The starting design is an 88-residue minibinder that lays two helices against a largely helical face of a PerC family transcriptional regulator from Escherichia.

Target: MITDKKAEELEQRGLWRRAAARWQELLLNYLQEDDRICIQRRIQHCLKRAKMKSQRATSPQLLASQSMTTCGSAVGE

Starting design: MLELLKSIVDSILDKIMSIIMMLHMILYSLYRMINSGSSAASATTIAIARGLKSIIRILLSMYKMFVEIDDELEEELRRERRRRRRHQ

Predicted starting complex, target first:
Amino acid sequence: MITDKKAEELEQRGLWRRAAARWQELLLNYLQEDDRICIQRRIQHCLKRAKMKSQRATSPQLLASQSMTTCGSAVGE
Amino acid sequence: MLELLKSIVDSILDKIMSIIMMLHMILYSLYRMINSGSSAASATTIAIARGLKSIIRILLSMYKMFVEIDDELEEELRRERRRRRRHQ
Repeated sequence: MITDKKAEELEQRGLWRRAAARWQELLLNYLQEDDRICIQRRIQHCLKRAKMKSQRATSPQLLASQSMTTCGSAVGE
Repeated sequence: MLELLKSIVDSILDKIMSIIMMLHMILYSLYRMINSGSSAASATTIAIARGLKSIIRILLSMYKMFVEIDDELEEELRRERRRRRRHQ
């Protein structure tokens, strides 16, 4: 198991992209398969949270559309 | 406007991270080849892996610089939205 308090602190502060960069630095130093899978999942989670935060900040119009398109295939993935 | 600039910076950040993750997968494949191949034949493969690590470090440095720009743009957008409150 790999934990890094600097990366977790960044996640708590909502700095998801900085936390992802910290995890990427750790991944460079630790190339074992189990550790890589764990860190990569953490990075993907951080990037997802960053995208959600960025979309909300970029397009307030999206919030109004979201209430109408929620029943459709508005989920892009 | 600020919204366009923010969108561009977010796109760049997503591209850089995707490249970094792709390079990590390549690096893992190289290490797997080293583990299953002979040590003498893998000297070239180790040199390639070292170069790939350096490229990843450079991309991470660029990623961090763009994150700082993204943070500044987000702060300016928050200020602009506070100024645009016509209803109190």

All structures and binding effects here are computed rather than measured, so they may be mistaken.

On binder helix 1, Asp10 and Asp14 form salt bridges with target Arg17, while His24 and Tyr28 reach target Arg36. On helix 2, Ile56, Leu60, Tyr63 and Val67 cover a strip running from target Leu28 to Arg17. Residues belong to the binder unless assigned to the target, and each variant is compared with its parent, the best design so far.

## Variant 1

Is p.Arg57Met + p.Arg81Val predicted to bind better, worse or equivalently?

Result: Equivalently, so the parent stays. On helix 2, Met57 only grazes target Leu28, where arginine rested, and Val81 loses the hydrogen bond to the backbone of target Ala57. Neither contact seems essential.

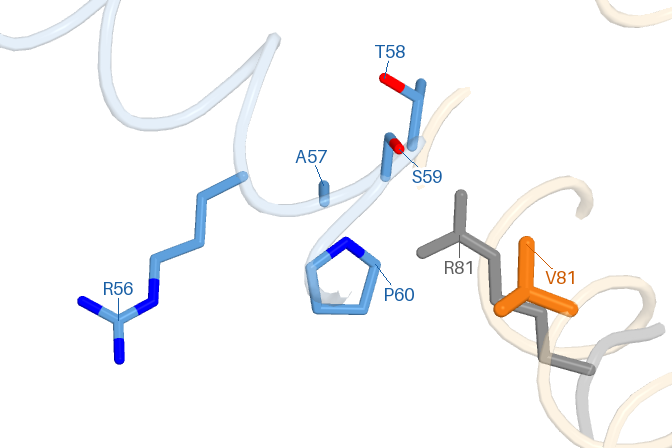
p.Arg81Val near target Arg56 to Pro60, with the old side chain gray, the new one orange and target residues blue. In every panel, a dashed line is a polar contact in that particular model; the text counts only contacts that most of the models share.

## Variant 2

Does p.Tyr28Leu + p.Arg57Met + p.Leu60Val compromise predicted binding?

Result: No, it matches the parent, which stays. Leu28 cannot make tyrosine's hydrogen bond to target Glu33, and the shorter Val60 loses target Ala21. Met57 still meets target Leu28, and Val60 keeps target Gln24 and Glu25, which may be packing enough.

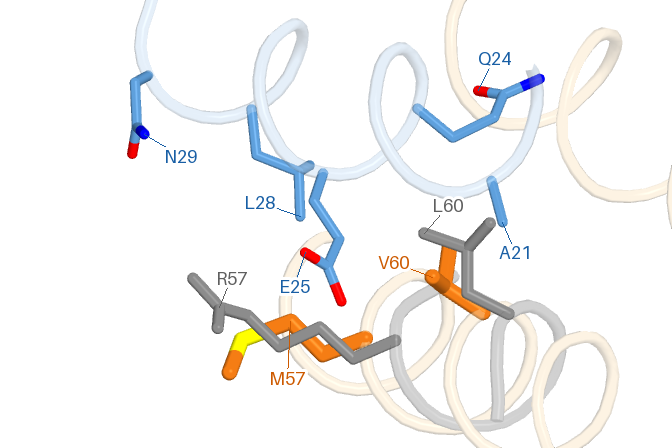
p.Leu60Val + p.Arg57Met beside target Ala21, Gln24, Glu25 and Leu28.

## Variant 3

Would you expect p.Glu68Ile + p.Arg81Pro to bind more tightly or more loosely?

Result: Neither; it is predicted to bind about as well and is set aside. Position 68 only brushes target Arg18, whether acidic or hydrophobic. Pro81 gives up the hydrogen bond to target Ala57, which again looks dispensable.

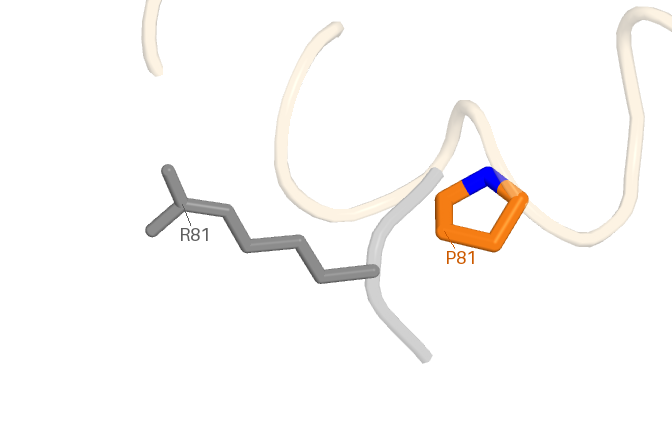
p.Arg81Pro, with the old binder overlaid on the new pose.

## Variant 4

Does p.Lys6Ala + p.Tyr28His + p.Lys64Arg strengthen modelled binding?

Result: No, it stays about the same, and the parent is retained. His28 hydrogen-bonds to target Arg36 instead of Glu33. Arg64 preserves the salt bridge to target Glu25 but leaves target Ala21, and Ala6 sheds only marginal contacts. The exchanges may balance out.

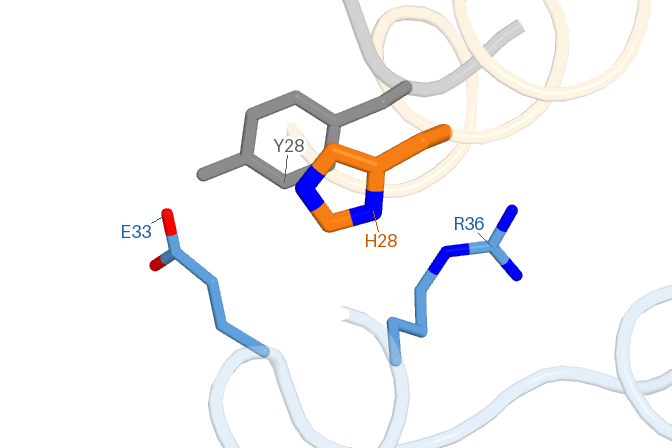
p.Tyr28His beside target Glu33 and Arg36.

## Variant 5

Does p.His24Asp weaken or strengthen predicted binding?

Result: It strengthens it, and this variant becomes the parent. Histidine hydrogen-bonded to target Gln24 and touched target Leu27 and Leu28. Aspartate keeps only the Leu27 contact of these but forms a salt bridge with target Arg36, replacing a backbone hydrogen bond. This lone substitution earns the credit, probably through charge pairing.

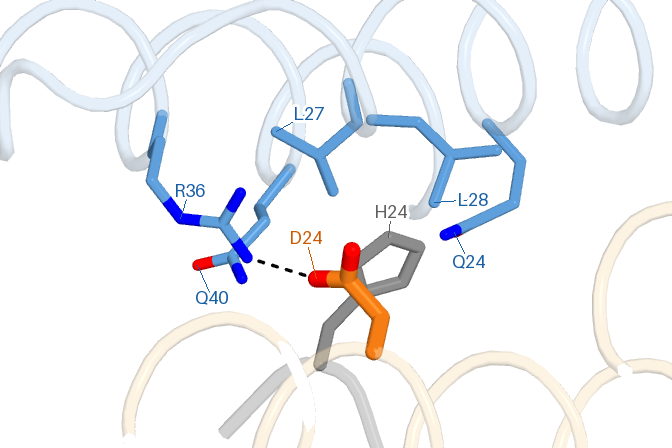
p.His24Asp among target Gln24, Leu27, Leu28 and Arg36.

## Variant 6

What is the impact of p.Leu60Ile + p.Lys64Arg + p.Asp70Asn on binding strength?

Result: Predicted strength is essentially unaffected, and the parent stays. Ile60 and Arg64 both lose target Ala21 but keep their other partners, as suits conservative replacements. Position 70 hardly reaches target Arg17 in this parent, so its charge may matter little.

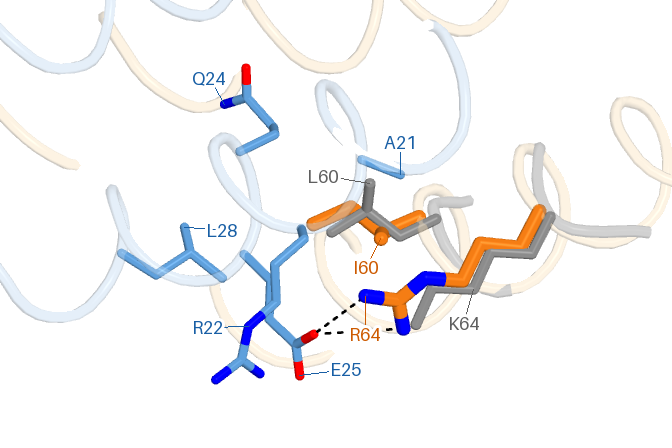
p.Leu60Ile + p.Lys64Arg beside target Ala21, Gln24 and Glu25.

## Variant 7

Is p.Tyr28His + p.Lys53Arg a better, worse or equivalent binder?

Result: Equivalent in the prediction, so it is not kept. His28 adds hydrogen bonds to target Glu33 and Arg36. On helix 2, Arg53 adds others to target Asn29 and the backbone of target Leu28. New hydrogen bonds need not pay, perhaps because they replace bonds to water.

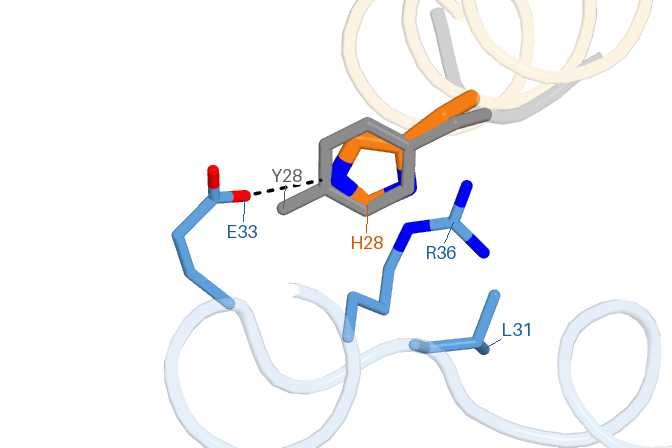
p.Tyr28His beside target Leu31, Glu33 and Arg36.

## Variant 8

Does p.Met21Gln + p.Met25Gln + p.Lys53Arg compromise binding?

Result: No, it is a predicted improvement, and all three carry forward. On helix 1, Gln21 trades packing against target Ile43 for glancing contacts, and Gln25 newly skims target Arg36 and Gln40. Arg53 repeats its hydrogen bonds, while Arg57 gains a salt bridge with target Glu25. Glutamine may suit this fairly polar edge, though no substitution is isolated.

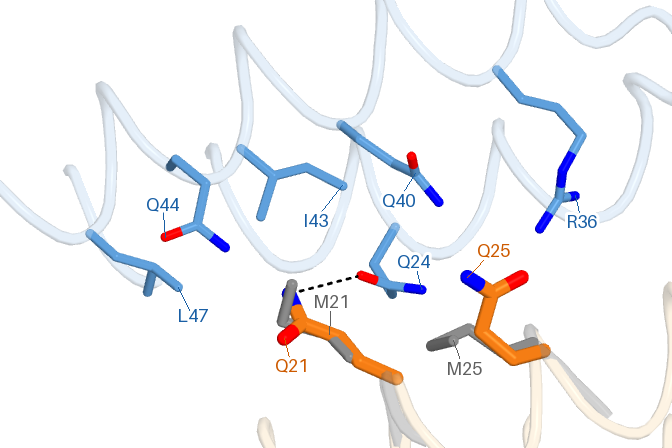
p.Met21Gln + p.Met25Gln near target Arg36, Gln40, Ile43 and Gln44.

## Variant 9

Does p.Asp14Gly + p.Val67Met bind more tightly or more loosely than the parent?

Result: More loosely, as modelled, so it is dropped. Gly14 loses the salt bridge to target Arg17, whereas Met67 lies against target Arg17 and Arg18 as valine did. The missing charge and glycine's tendency to loosen helices are plausible causes.

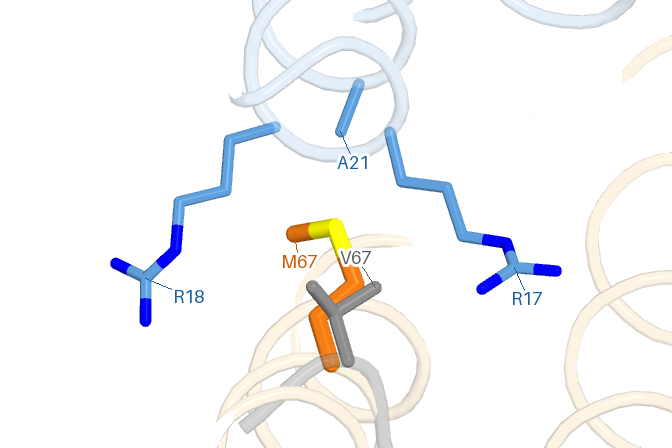
p.Val67Met beside target Arg17, Arg18 and Ala21.

## Variant 10

Does p.Ser7Arg + p.Tyr28His + p.Glu76Met strengthen binding?

Result: Yes, predicted binding strengthens, giving a new parent. Where tyrosine only leaned on target Arg36, His28 hydrogen-bonds to target Glu33 and Arg36 and touches target Leu31. Arg7 grazes target Thr58, and position 76 remains out of contact. Histidine made the same bonds in variant 7 without a gain, so its companions or the changed parent may matter.

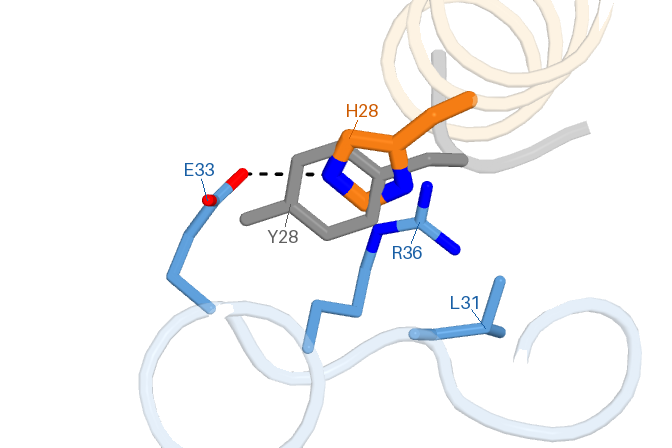
p.Tyr28His with target Leu31, Glu33 and Arg36.

## Variant 11

Does p.Ile20Thr + p.Leu60Lys + p.Glu68Lys weaken or strengthen predicted binding?

Result: It weakens it greatly, and the parent stays. Lys60 hydrogen-bonds to the backbone of target Gln24 but loses target Ala21, and Arg53 lets go of target Leu28. Thr20 and Lys68 keep their predecessors' contacts. Valine and isoleucine at 60 lost that alanine without evident harm, so burying a charge is a likelier culprit.

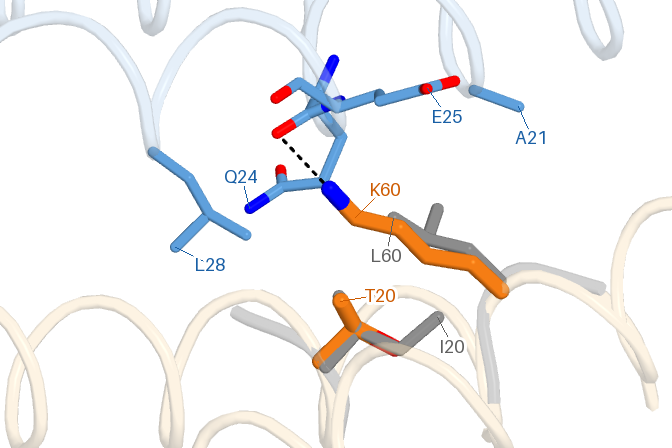
p.Leu60Lys + p.Ile20Thr beside target Ala21, Gln24, Glu25 and Leu28.

## Variant 12

How does p.Leu77Phe affect binding strength?

Result: Computed strength decreases, so leucine stays. Late in helix 2, Leu77 lightly touches target Ala57 and Thr58, while phenylalanine finds no lasting contact. Arg57 also loses its salt bridge with target Glu25, and Glu74 leaves target Lys53. The bulky ring may disturb how the helix sits.

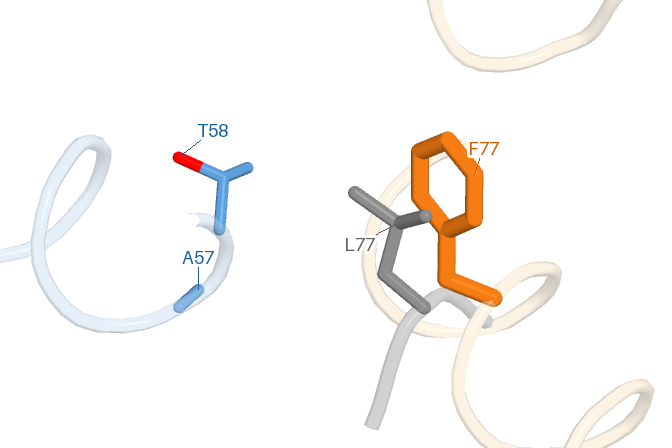
p.Leu77Phe near target Ala57 and Thr58.

## Variant 13

Does p.Tyr31Glu + p.Lys64Arg make a better, worse or equivalent binder?

Result: A better one by prediction, and both carry forward. On helix 1, Glu31 only skims target Leu31, against which tyrosine packed. Arg64 keeps lysine's contacts with target Ala21 and Glu25, and two polar links disappear elsewhere. The contacts do not explain this gain.

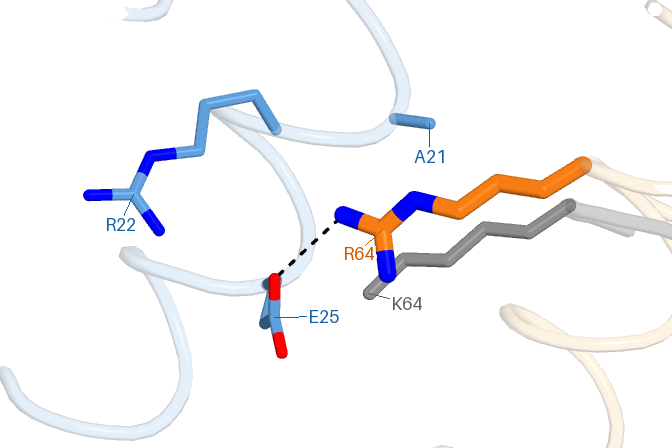
p.Lys64Arg beside target Ala21, Arg22 and Glu25.

## Variant 14

Does p.Gly51Thr + p.Leu77Ile compromise modelled binding?

Result: No, it matches the parent and is set aside. Neither helix 2 position holds a lasting target contact before or after, which fits the unchanged outcome.

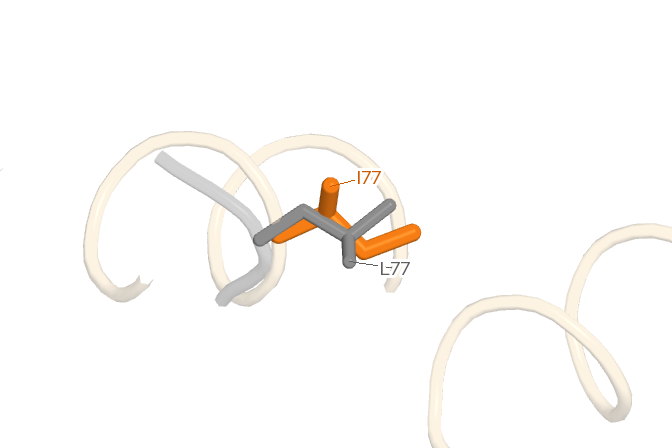
p.Leu77Ile, with no target residue near enough to draw.

## Variant 15

Would you expect p.Met1Ser + p.Leu77Ile to bind more tightly or more loosely?

Result: More tightly, in the prediction, and it becomes the parent. Position 1, in a terminal loop, stays off the target. Ile77 now brushes target Ala57 and Thr58, and Arg57 regains its salt bridge with target Glu25. That may help, but variant 14 also carried Ile77, so the cause is uncertain.

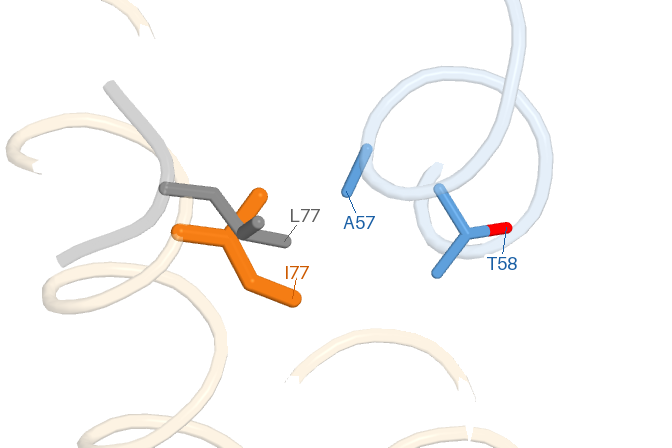
p.Leu77Ile near target Ala57 and Thr58.

## Variant 16

Does p.Asp14Gln + p.Asp24Ser + p.Tyr63Glu strengthen binding?

Result: No, predicted binding gets much weaker, and the parent stays. Neutral Gln14 and Ser24 lose the salt bridges to target Arg17 and Arg36, respectively, and Glu63 lacks tyrosine's packing against target Arg17. The binder shifts, plausibly because its hold on both arginines loosens at once.

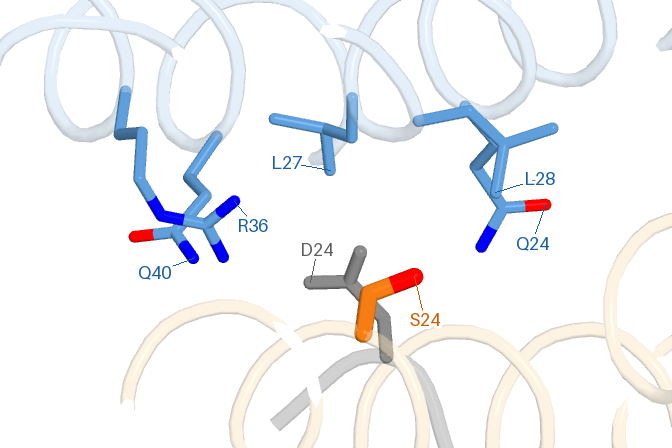
p.Asp24Ser among target Gln24, Leu27, Leu28 and Arg36.

## Variant 17

Does p.Asn35Ile + p.Tyr63Lys + p.Gln88Ser weaken or strengthen predicted binding?

Result: It weakens it sharply and is dropped. Lys63 hydrogen-bonds to target Gln24 and the backbone of target Ala21 but abandons target Arg17, which may repel it. Ile35 loses target Leu31, and position 88 stays out of contact. The binder shifts again, suggesting that Tyr63 helps seat it, though that residue is never changed alone.

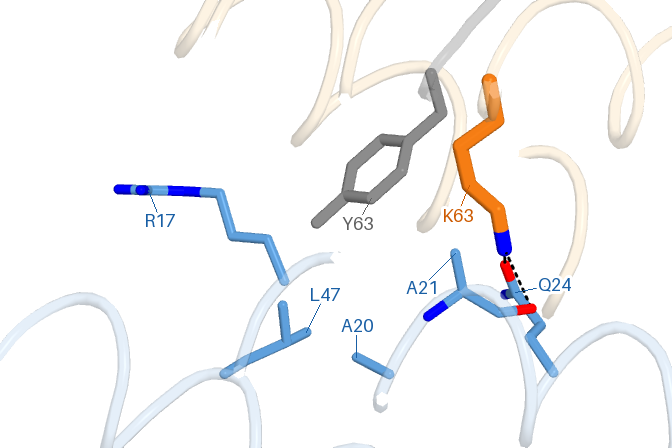
p.Tyr63Lys near target Arg17, Ala21 and Gln24.

## What the target wants

The best design is variant 15, predicted to bind far better than the start. It carries p.Met1Ser + p.Ser7Arg + p.Met21Gln + p.His24Asp + p.Met25Gln + p.Tyr28His + p.Tyr31Glu + p.Lys53Arg + p.Lys64Arg + p.Glu76Met + p.Leu77Ile.

Final design: SLELLKRIVDSILDKIMSIIQMLDQILHSLERMINSGSSAASATTIAIARGLRSIIRILLSMYRMFVEIDDELEEMIRRERRRRRRHQ

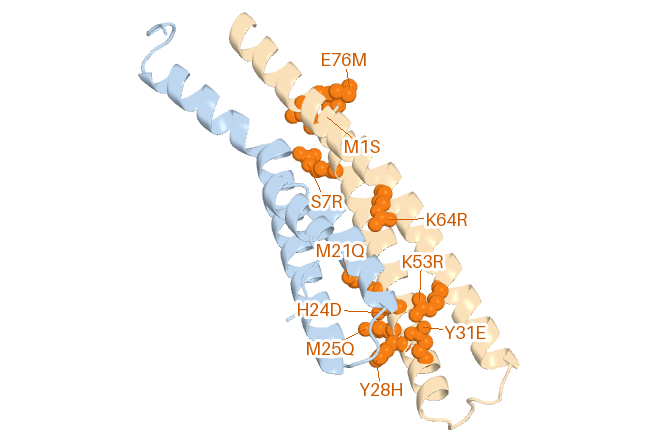
The final complex, with the target pale blue, the binder pale orange and side chains that differ from the start as orange spheres.

The predictions favor matched charges: aspartate at 24 for target Arg36, the clearest single lesson, along with acids at 10 and 14 for target Arg17 and lysine or arginine at 64 for target Glu25. They also favor an aliphatic side chain at 60 and tyrosine at 63. Position 28 is tolerant, though histidine can link target Glu33 and Arg36, and glutamines fit at 21 and 25.

They disfavor phenylalanine at 77 and, on the evidence of combined substitutions, removing the acids at 14 and 24, placing lysine at 60, or trading the ring at 63 for either charge.